# Fitting a nanobody to a bacterial toxin

This site on a bacterial toxin posed a mixed chemical problem. Nonpolar side chains from a helix and several strands lay beside loops bearing acidic residues and exposed backbone. A binder had to cover the greasy surface while leaving the polar groups in water or giving them hydrogen-bond partners.

Target sequence: MNFEYDENKSQFNKAKHGIDFEEAQKLFFDCDGAVYPTQYTDEERLFATGLIDAKLYTAIITLRGDKVKIISIHRARKQEIELHERLKDANDKSK

Starting binder, a 113-residue nanobody: QVQLVESGGGLVQPGRSLRLSCAASGYISSLSLLAWYRQAPGKQRELVASILGSTVTNYADSVKGRFTISRDNGKNTVYLQMNSLKPEDTAVYYCNVAIEDYWGQGTQVTVSS

Co-folded model of the target and the binder:
Amino acid sequence: MNFEYDENKSQFNKAKHGIDFEEAQKLFFDCDGAVYPTQYTDEERLFATGLIDAKLYTAIITLRGDKVKIISIHRARKQEIELHERLKDANDKSK
Amino acid sequence: QVQLVESGGGLVQPGRSLRLSCAASGYISSLSLLAWYRQAPGKQRELVASILGSTVTNYADSVKGRFTISRDNGKNTVYLQMNSLKPEDTAVYYCNVAIEDYWGQGTQVTVSS
């Protein structure tokens, strides 16, 4: 397992968004998932978008050497869905 | 079950370049964290570079500016471009799929004058 996270934040995320960081790891097995940088990172935070149980989620993560730190996860919002679909289309055309 | 095959190692003079390849057989998610490690005789294995997706990279301080990791999603292959090679870069280089803990058998890189 190459994930790390704060267990207290994981439980807070479950209470707030209905998903903890153990379940969030499923996002990283989505073959159409996408990752991109965000503009307001003091820690190089990234958005990762992908499906969990047929629903699109956005995780906020940091790459830490050979580990992924999960900071939060929520259902993908409209702008995140739109970017995810553009990135998926670009990957399909690069074939 | 994913199998990983590294290639591209060899004997080179200091200051020269090599490009390592790691080809994967089987499914690797577009969000898998892929990494190159190296291990010199009598030393601990160390992380050289990692890539998440196709663009998010991390490098060991000792190789920053000289090495570049990249990924070709269409060919299921990860690369390590190694420029300005030094004798200290001599090691067996291993490819790793970090989430699934898959490893290749390694490729030898020897930098010698």

Every structure here was predicted, and every statement about binding was inferred from those models, with nothing measured. Residues are numbered sequentially along each chain, without an antibody numbering scheme, and all mutations were in the binder.

In the starting model, the binder's first recognition loop, CDR1, lay along target residues Leu27 to Val35. CDR2 met the target's strands, and CDR3 touched target Phe29. From the binder's framework, Tyr37 hydrogen-bonded to target Asp66, while Leu47 rested against the same target loop.

## Step 1: Ser30Lys

Ser30Lys, in CDR1, left predicted binding about the same. The serine had hydrogen-bonded to the backbone of target Cys31 and Gly33. Lysine instead formed a salt bridge with target Asp32, but also approached the positive charge of target Lys95. The gains and costs may have cancelled, and the starting design remained the running best.

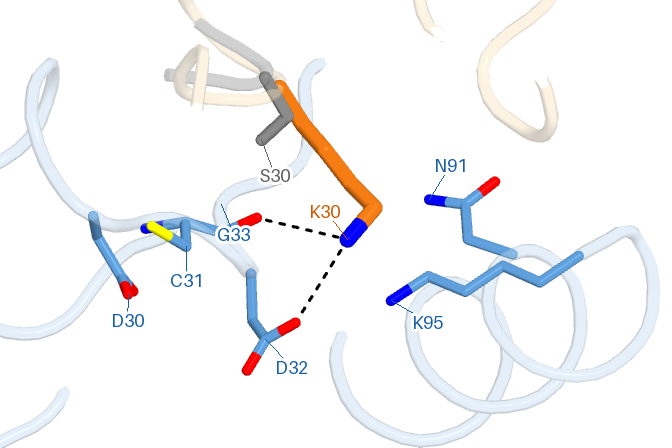
Ser30Lys is shown near target Asp32 and Lys95, with the old side chain gray, the new one orange and target residues blue. Only one of the repeated predictions is pictured each time, with dashes for its possible hydrogen bonds; the discussion ignores those that don't recur across predictions.

## Step 2: Ser30Tyr

Ser30Tyr gave neither a better nor a poorer predicted binder and was not kept. Tyrosine exchanged the serine's backbone hydrogen bonds for packing against target Gly33 and Asn91. That suggested a position with room to spare, where those bonds were replaceable.

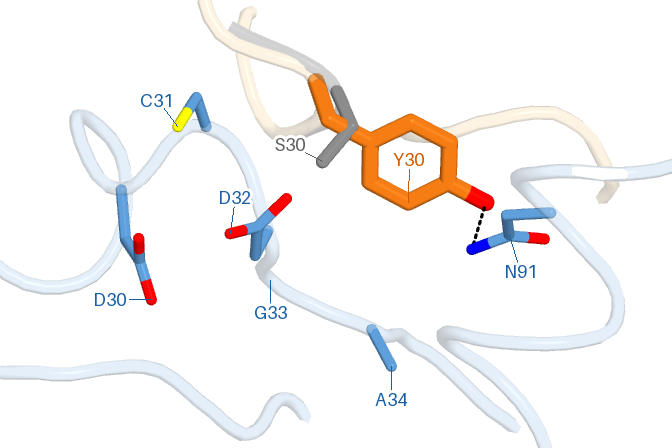
Ser30Tyr is shown beside target Cys31, Gly33 and Asn91.

## Step 3: Leu33Tyr

With Leu33Tyr in CDR1, the design was expected to be a much weaker binder. Leucine had rested against target Leu63 and Asp66, whereas the variant could not be placed reliably on the toxin. A rigid ring may have been too bulky for this space, and leucine stayed.

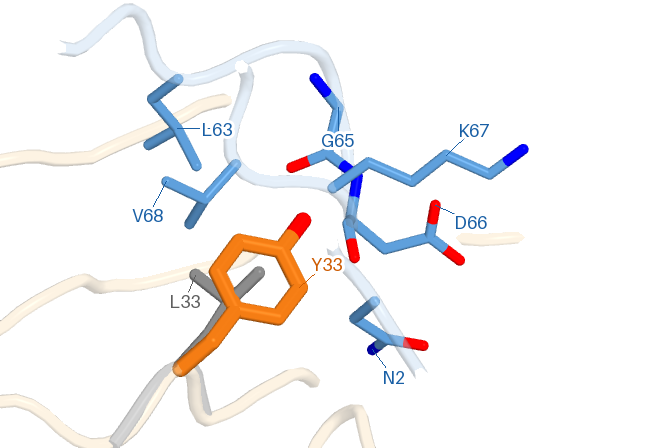
Leu33Tyr is laid onto the earlier design's pose, near target Leu63 and Asp66.

## Step 4: Tyr27His

Tyr27His, also in CDR1, made little difference to predicted binding and was set aside. Tyrosine had touched target Cys31 and hydrogen-bonded to its backbone, while histidine found no consistent partner. The tyrosine's contacts therefore seemed to contribute little.

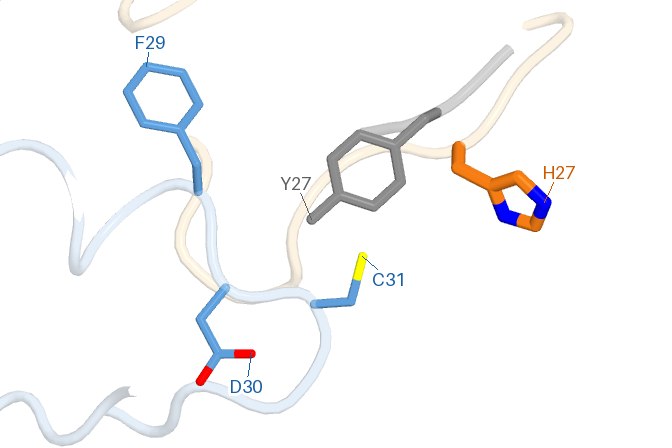
Tyr27His appears with target Phe29, Asp30 and Cys31.

## Step 5: Leu33Trp

Leu33Trp produced a much poorer predicted binder and was discarded. Where leucine had fitted against target Leu63 and Asp66, tryptophan left the binding arrangement uncertain. Together with the tyrosine result, this pointed to limited room beside the target loop.

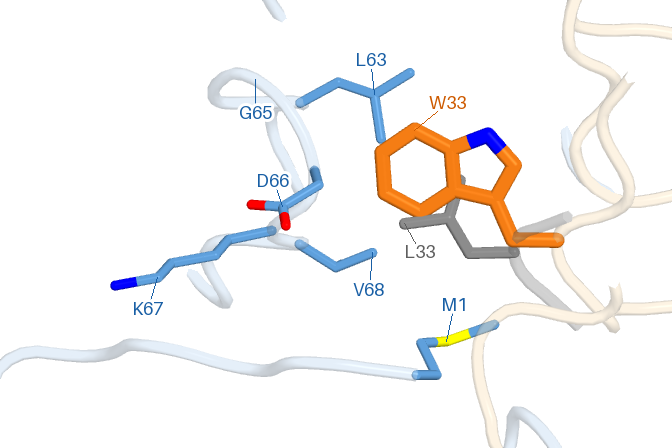
Leu33Trp is shown among target Leu63, Asp66, Lys67 and Val68.

## Step 6: Leu52Phe

The CDR2 mutation Leu52Phe was expected to make a much weaker binder. Leucine had made a nonpolar contact with target Val35, and no dependable complex emerged with phenylalanine. Since both side chains are hydrophobic, size or shape was the likelier problem. Leucine was retained.

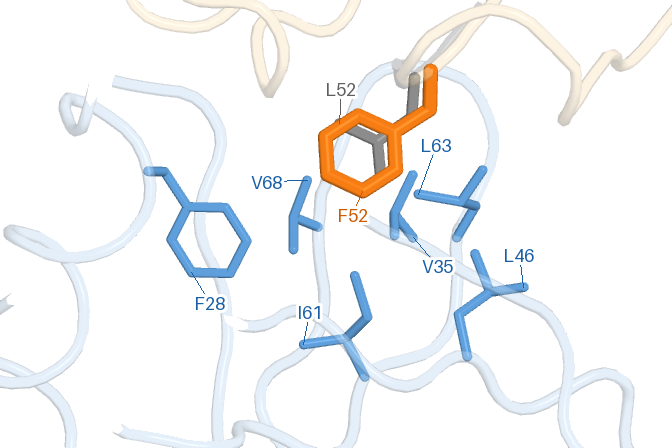
Leu52Phe appears near target Val35, Leu46, Ile61 and Leu63.

## Step 7: Val56Phe

Val56Phe, in CDR2, gave a better predicted binder and became the running best. Valine had touched target Val35, Leu46 and Leu63. Phenylalanine gave up target Leu63 but reached target Tyr36 and Pro37, probably covering the nonpolar strand surface more fully. Elsewhere, binder Ser29 gained packing against target Cys31, and binder Ser30 lost its hydrogen bond to the backbone of target Gly33.

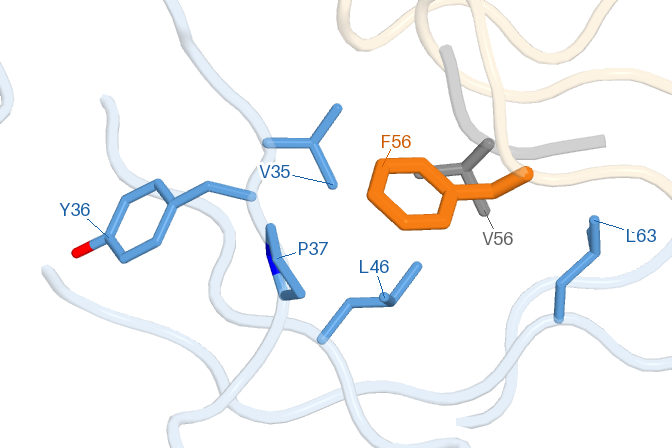
Val56Phe is shown with target Val35, Tyr36, Pro37, Leu46 and Leu63.

## Step 8: Leu31Phe

Adding Leu31Phe in CDR1 made a much poorer predicted binder, so it was dropped. Leucine had nestled among target Leu27, Phe28, Gly33, Ala34 and Val35. The variant had no trustworthy placement, perhaps because a flat ring matched this hollow less well than a branched side chain.

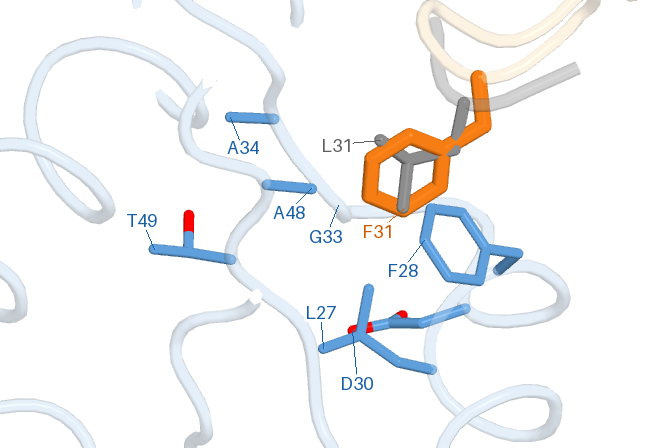
Leu31Phe is drawn among target Leu27, Phe28, Gly33 and Ala34.

## Step 9: Leu52Asn

Leu52Asn was expected to yield a much weaker binder and was not adopted. Asparagine is close to leucine in size, but its polar amide is a poor partner for target Val35, and the modelled complex became unreliable. Taken with Leu52Phe, this suggested that the position needed both nonpolar character and a suitable shape.

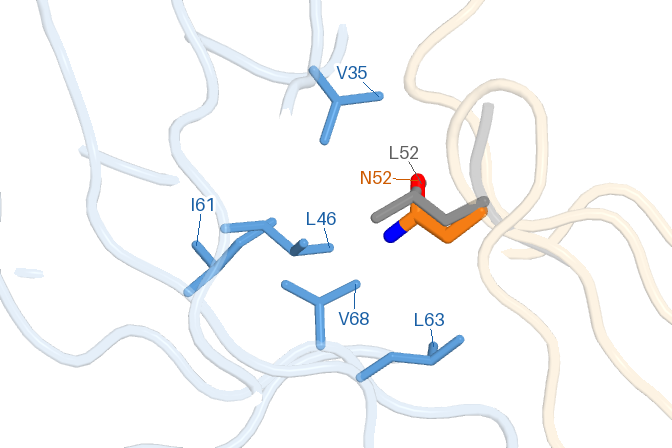
Leu52Asn is laid onto the earlier design's pose, beside target Val35, Leu46 and Leu63.

## Step 10: Ser29Lys

With Ser29Lys in CDR1, the design was expected to be a stronger binder. In the running best, serine had simply rested against target Cys31. Lysine kept that contact, added packing against target Phe29 and hydrogen-bonded to the backbone of target Phe28, although binder Tyr27 stopped packing against target Cys31. No salt bridge appeared, so lysine's reach and hydrocarbon stem may have mattered more than its charge. The running best now carried Val56Phe and Ser29Lys.

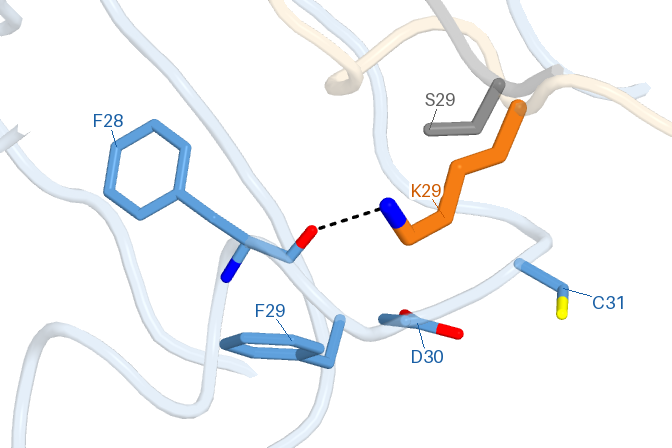
Ser29Lys appears alongside target Phe28, Phe29, Asp30 and Cys31.

## Step 11: Ile99Val

Ile99Val, in CDR3, resulted in a poorer predicted binder. Isoleucine had touched target Phe3, Phe28 and Phe29, but valine, a carbon shorter, reached only the last of these. Binder Leu33 also lost contact with target Lys67. Thinner coverage of the aromatic cluster was a plausible cause, and isoleucine stayed.

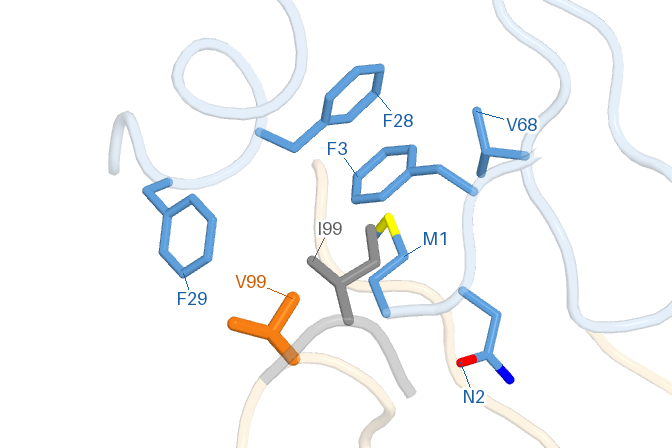
Ile99Val is shown with target Phe3, Phe28 and Phe29.

## Step 12: Lys29Asn

Lys29Asn made the design a much poorer predicted binder. Asparagine still touched target Cys31, but it lost target Phe29, and its backbone hydrogen bond went to target Asp30 instead of Phe28. Binder Leu52 also parted from target Val35. Binder Tyr27 regained its packing against target Cys31, and binder Ser30 its bond to target Gly33, apparently without making up the loss. The shorter side chain probably lacked the necessary reach, and lysine was kept.

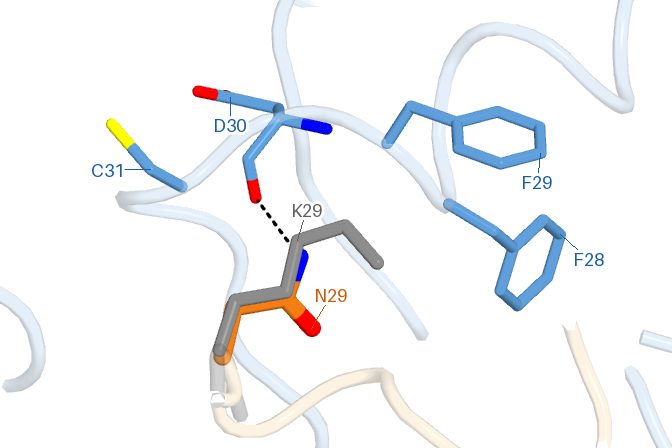
Lys29Asn is drawn beside target Phe28, Phe29, Asp30 and Cys31.

## Step 13: Leu31Ser

After Leu31Ser, a much weaker binder was expected, and the running best stood. No convincing complex was obtained. Small, polar serine presumably could not fill the hydrophobic space that leucine had occupied between target Leu27, Phe28 and Val35.

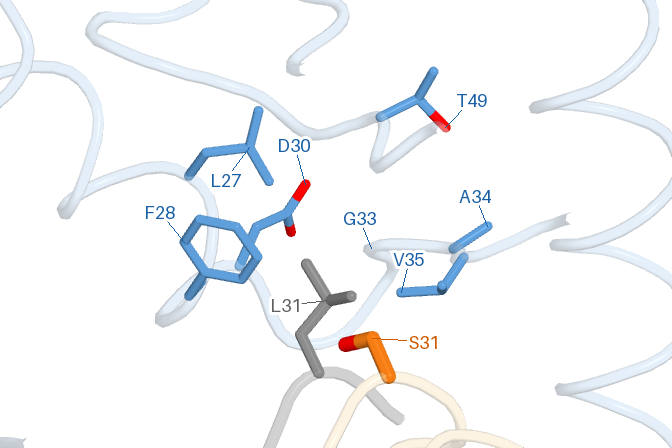
Leu31Ser appears among target Leu27, Phe28, Ala34 and Val35.

## Step 14: Phe56Asn

Phe56Asn gave a poorer predicted binder and was not carried forward. Asparagine held on to target Leu46 but lost the ring's contacts with target Val35, Tyr36 and Pro37. This supported the inference from Val56Phe that broad nonpolar coverage suited this patch.

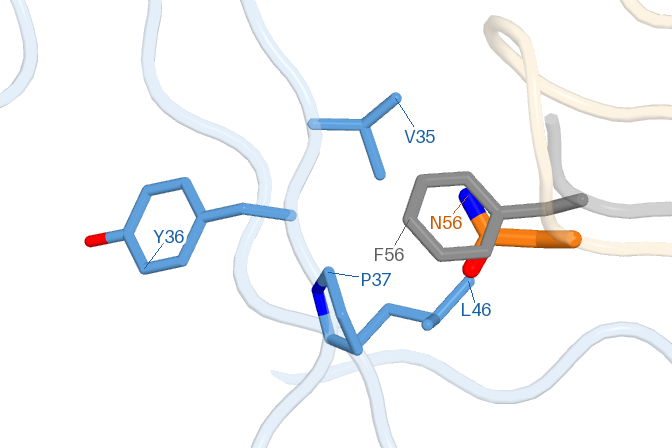
Phe56Asn is shown near target Val35, Tyr36, Pro37 and Leu46.

## Step 15: Leu31Trp

The Leu31Trp variant was expected to be a weaker binder, so leucine remained. Tryptophan kept all of leucine's packing partners and added hydrogen bonds to the backbone of target Asp30 and Gly33. Binder Tyr27 regained packing against target Cys31, while binder Leu33 lost target Lys67. These contacts did not readily explain the decline, or why tryptophan fared less badly than the smaller phenylalanine. Bulk alone could not account for the preference for leucine.

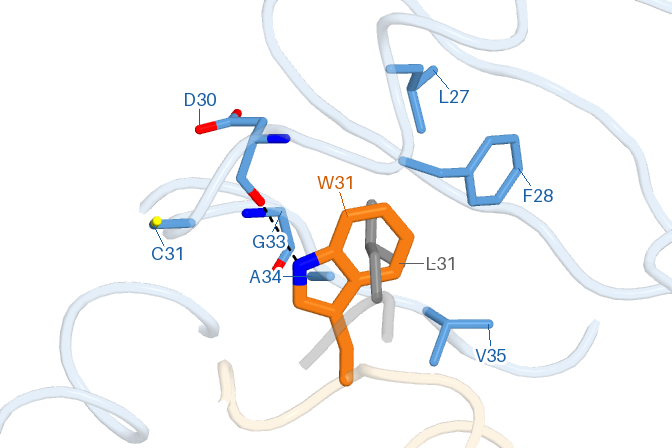
Leu31Trp is drawn with target Leu27, Phe28, Asp30, Gly33 and Val35.

## Step 16: Asn58Gln

Asn58Gln, in CDR2, left predicted binding essentially unchanged and was not kept. Both amides lay against target Leu63 and Gly65, and the longer glutamine also hydrogen-bonded to the backbone of target Leu63. Such a bond replaces bonds to water, which may be why it brought no clear benefit.

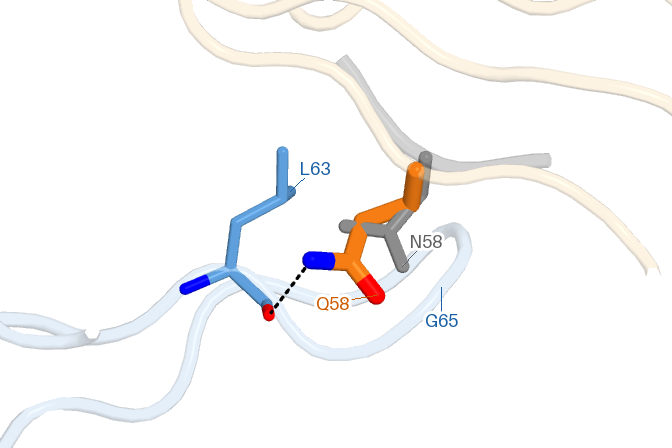
Asn58Gln appears beside target Leu63 and Gly65.

## Step 17: Ser30Gln

Ser30Gln produced a better predicted binder and joined the running best. By this stage, serine only grazed target Gly33 and Asn91, whereas glutamine packed against target Asn91. A longer, neutral polar side chain may have suited this edge of the site. Reach alone was a doubtful explanation, since tyrosine had touched the same residue without benefit, albeit in the starting design.

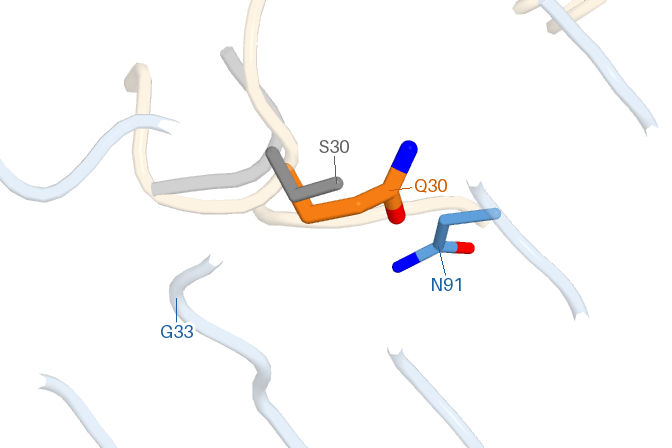
Ser30Gln is shown with target Gly33 and Asn91.

## The resulting design

The overall best design combined Ser29Lys, Ser30Gln and Val56Phe. It was a much better predicted binder than the starting nanobody, and its interface was modelled with confidence.

Final sequence: QVQLVESGGGLVQPGRSLRLSCAASGYIKQLSLLAWYRQAPGKQRELVASILGSTFTNYADSVKGRFTISRDNGKNTVYLQMNSLKPEDTAVYYCNVAIEDYWGQGTQVTVSS

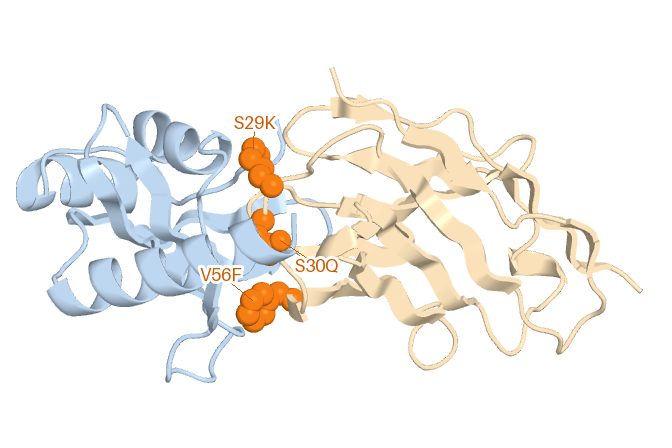
The whole final complex is shown with the target pale blue, the binder pale orange and the side chains that differ from the start as orange spheres.

## What this target wants from a binder

The predictions favored a closely fitted nonpolar core. Binder Leu31 sat between target Leu27, Phe28 and Val35, binder Leu33 met target Leu63, and binder Leu52 met target Val35. Leucine outperformed every replacement tried at these positions. Broader coverage was favored at binder position 56, with phenylalanine across the target's strands, and at 99, with isoleucine against the target's phenylalanine cluster.

Around that core, the models preferred long side chains with polar ends: lysine at binder position 29 and glutamine at 30. The replacements tried at binder positions 27 and 58 mattered little. Binder Tyr37, Leu47 and Ser50 engaged the target's Gly65–Asp66 loop in both the starting and final models, but their importance was not tested.

The predictions argued against aromatic rings at binder positions 31, 33 and 52, small polar residues at 31, 52 and 56, and shorter side chains at 29 and 99. An extra hydrogen bond or salt bridge was not, by itself, a sign of a better predicted binder.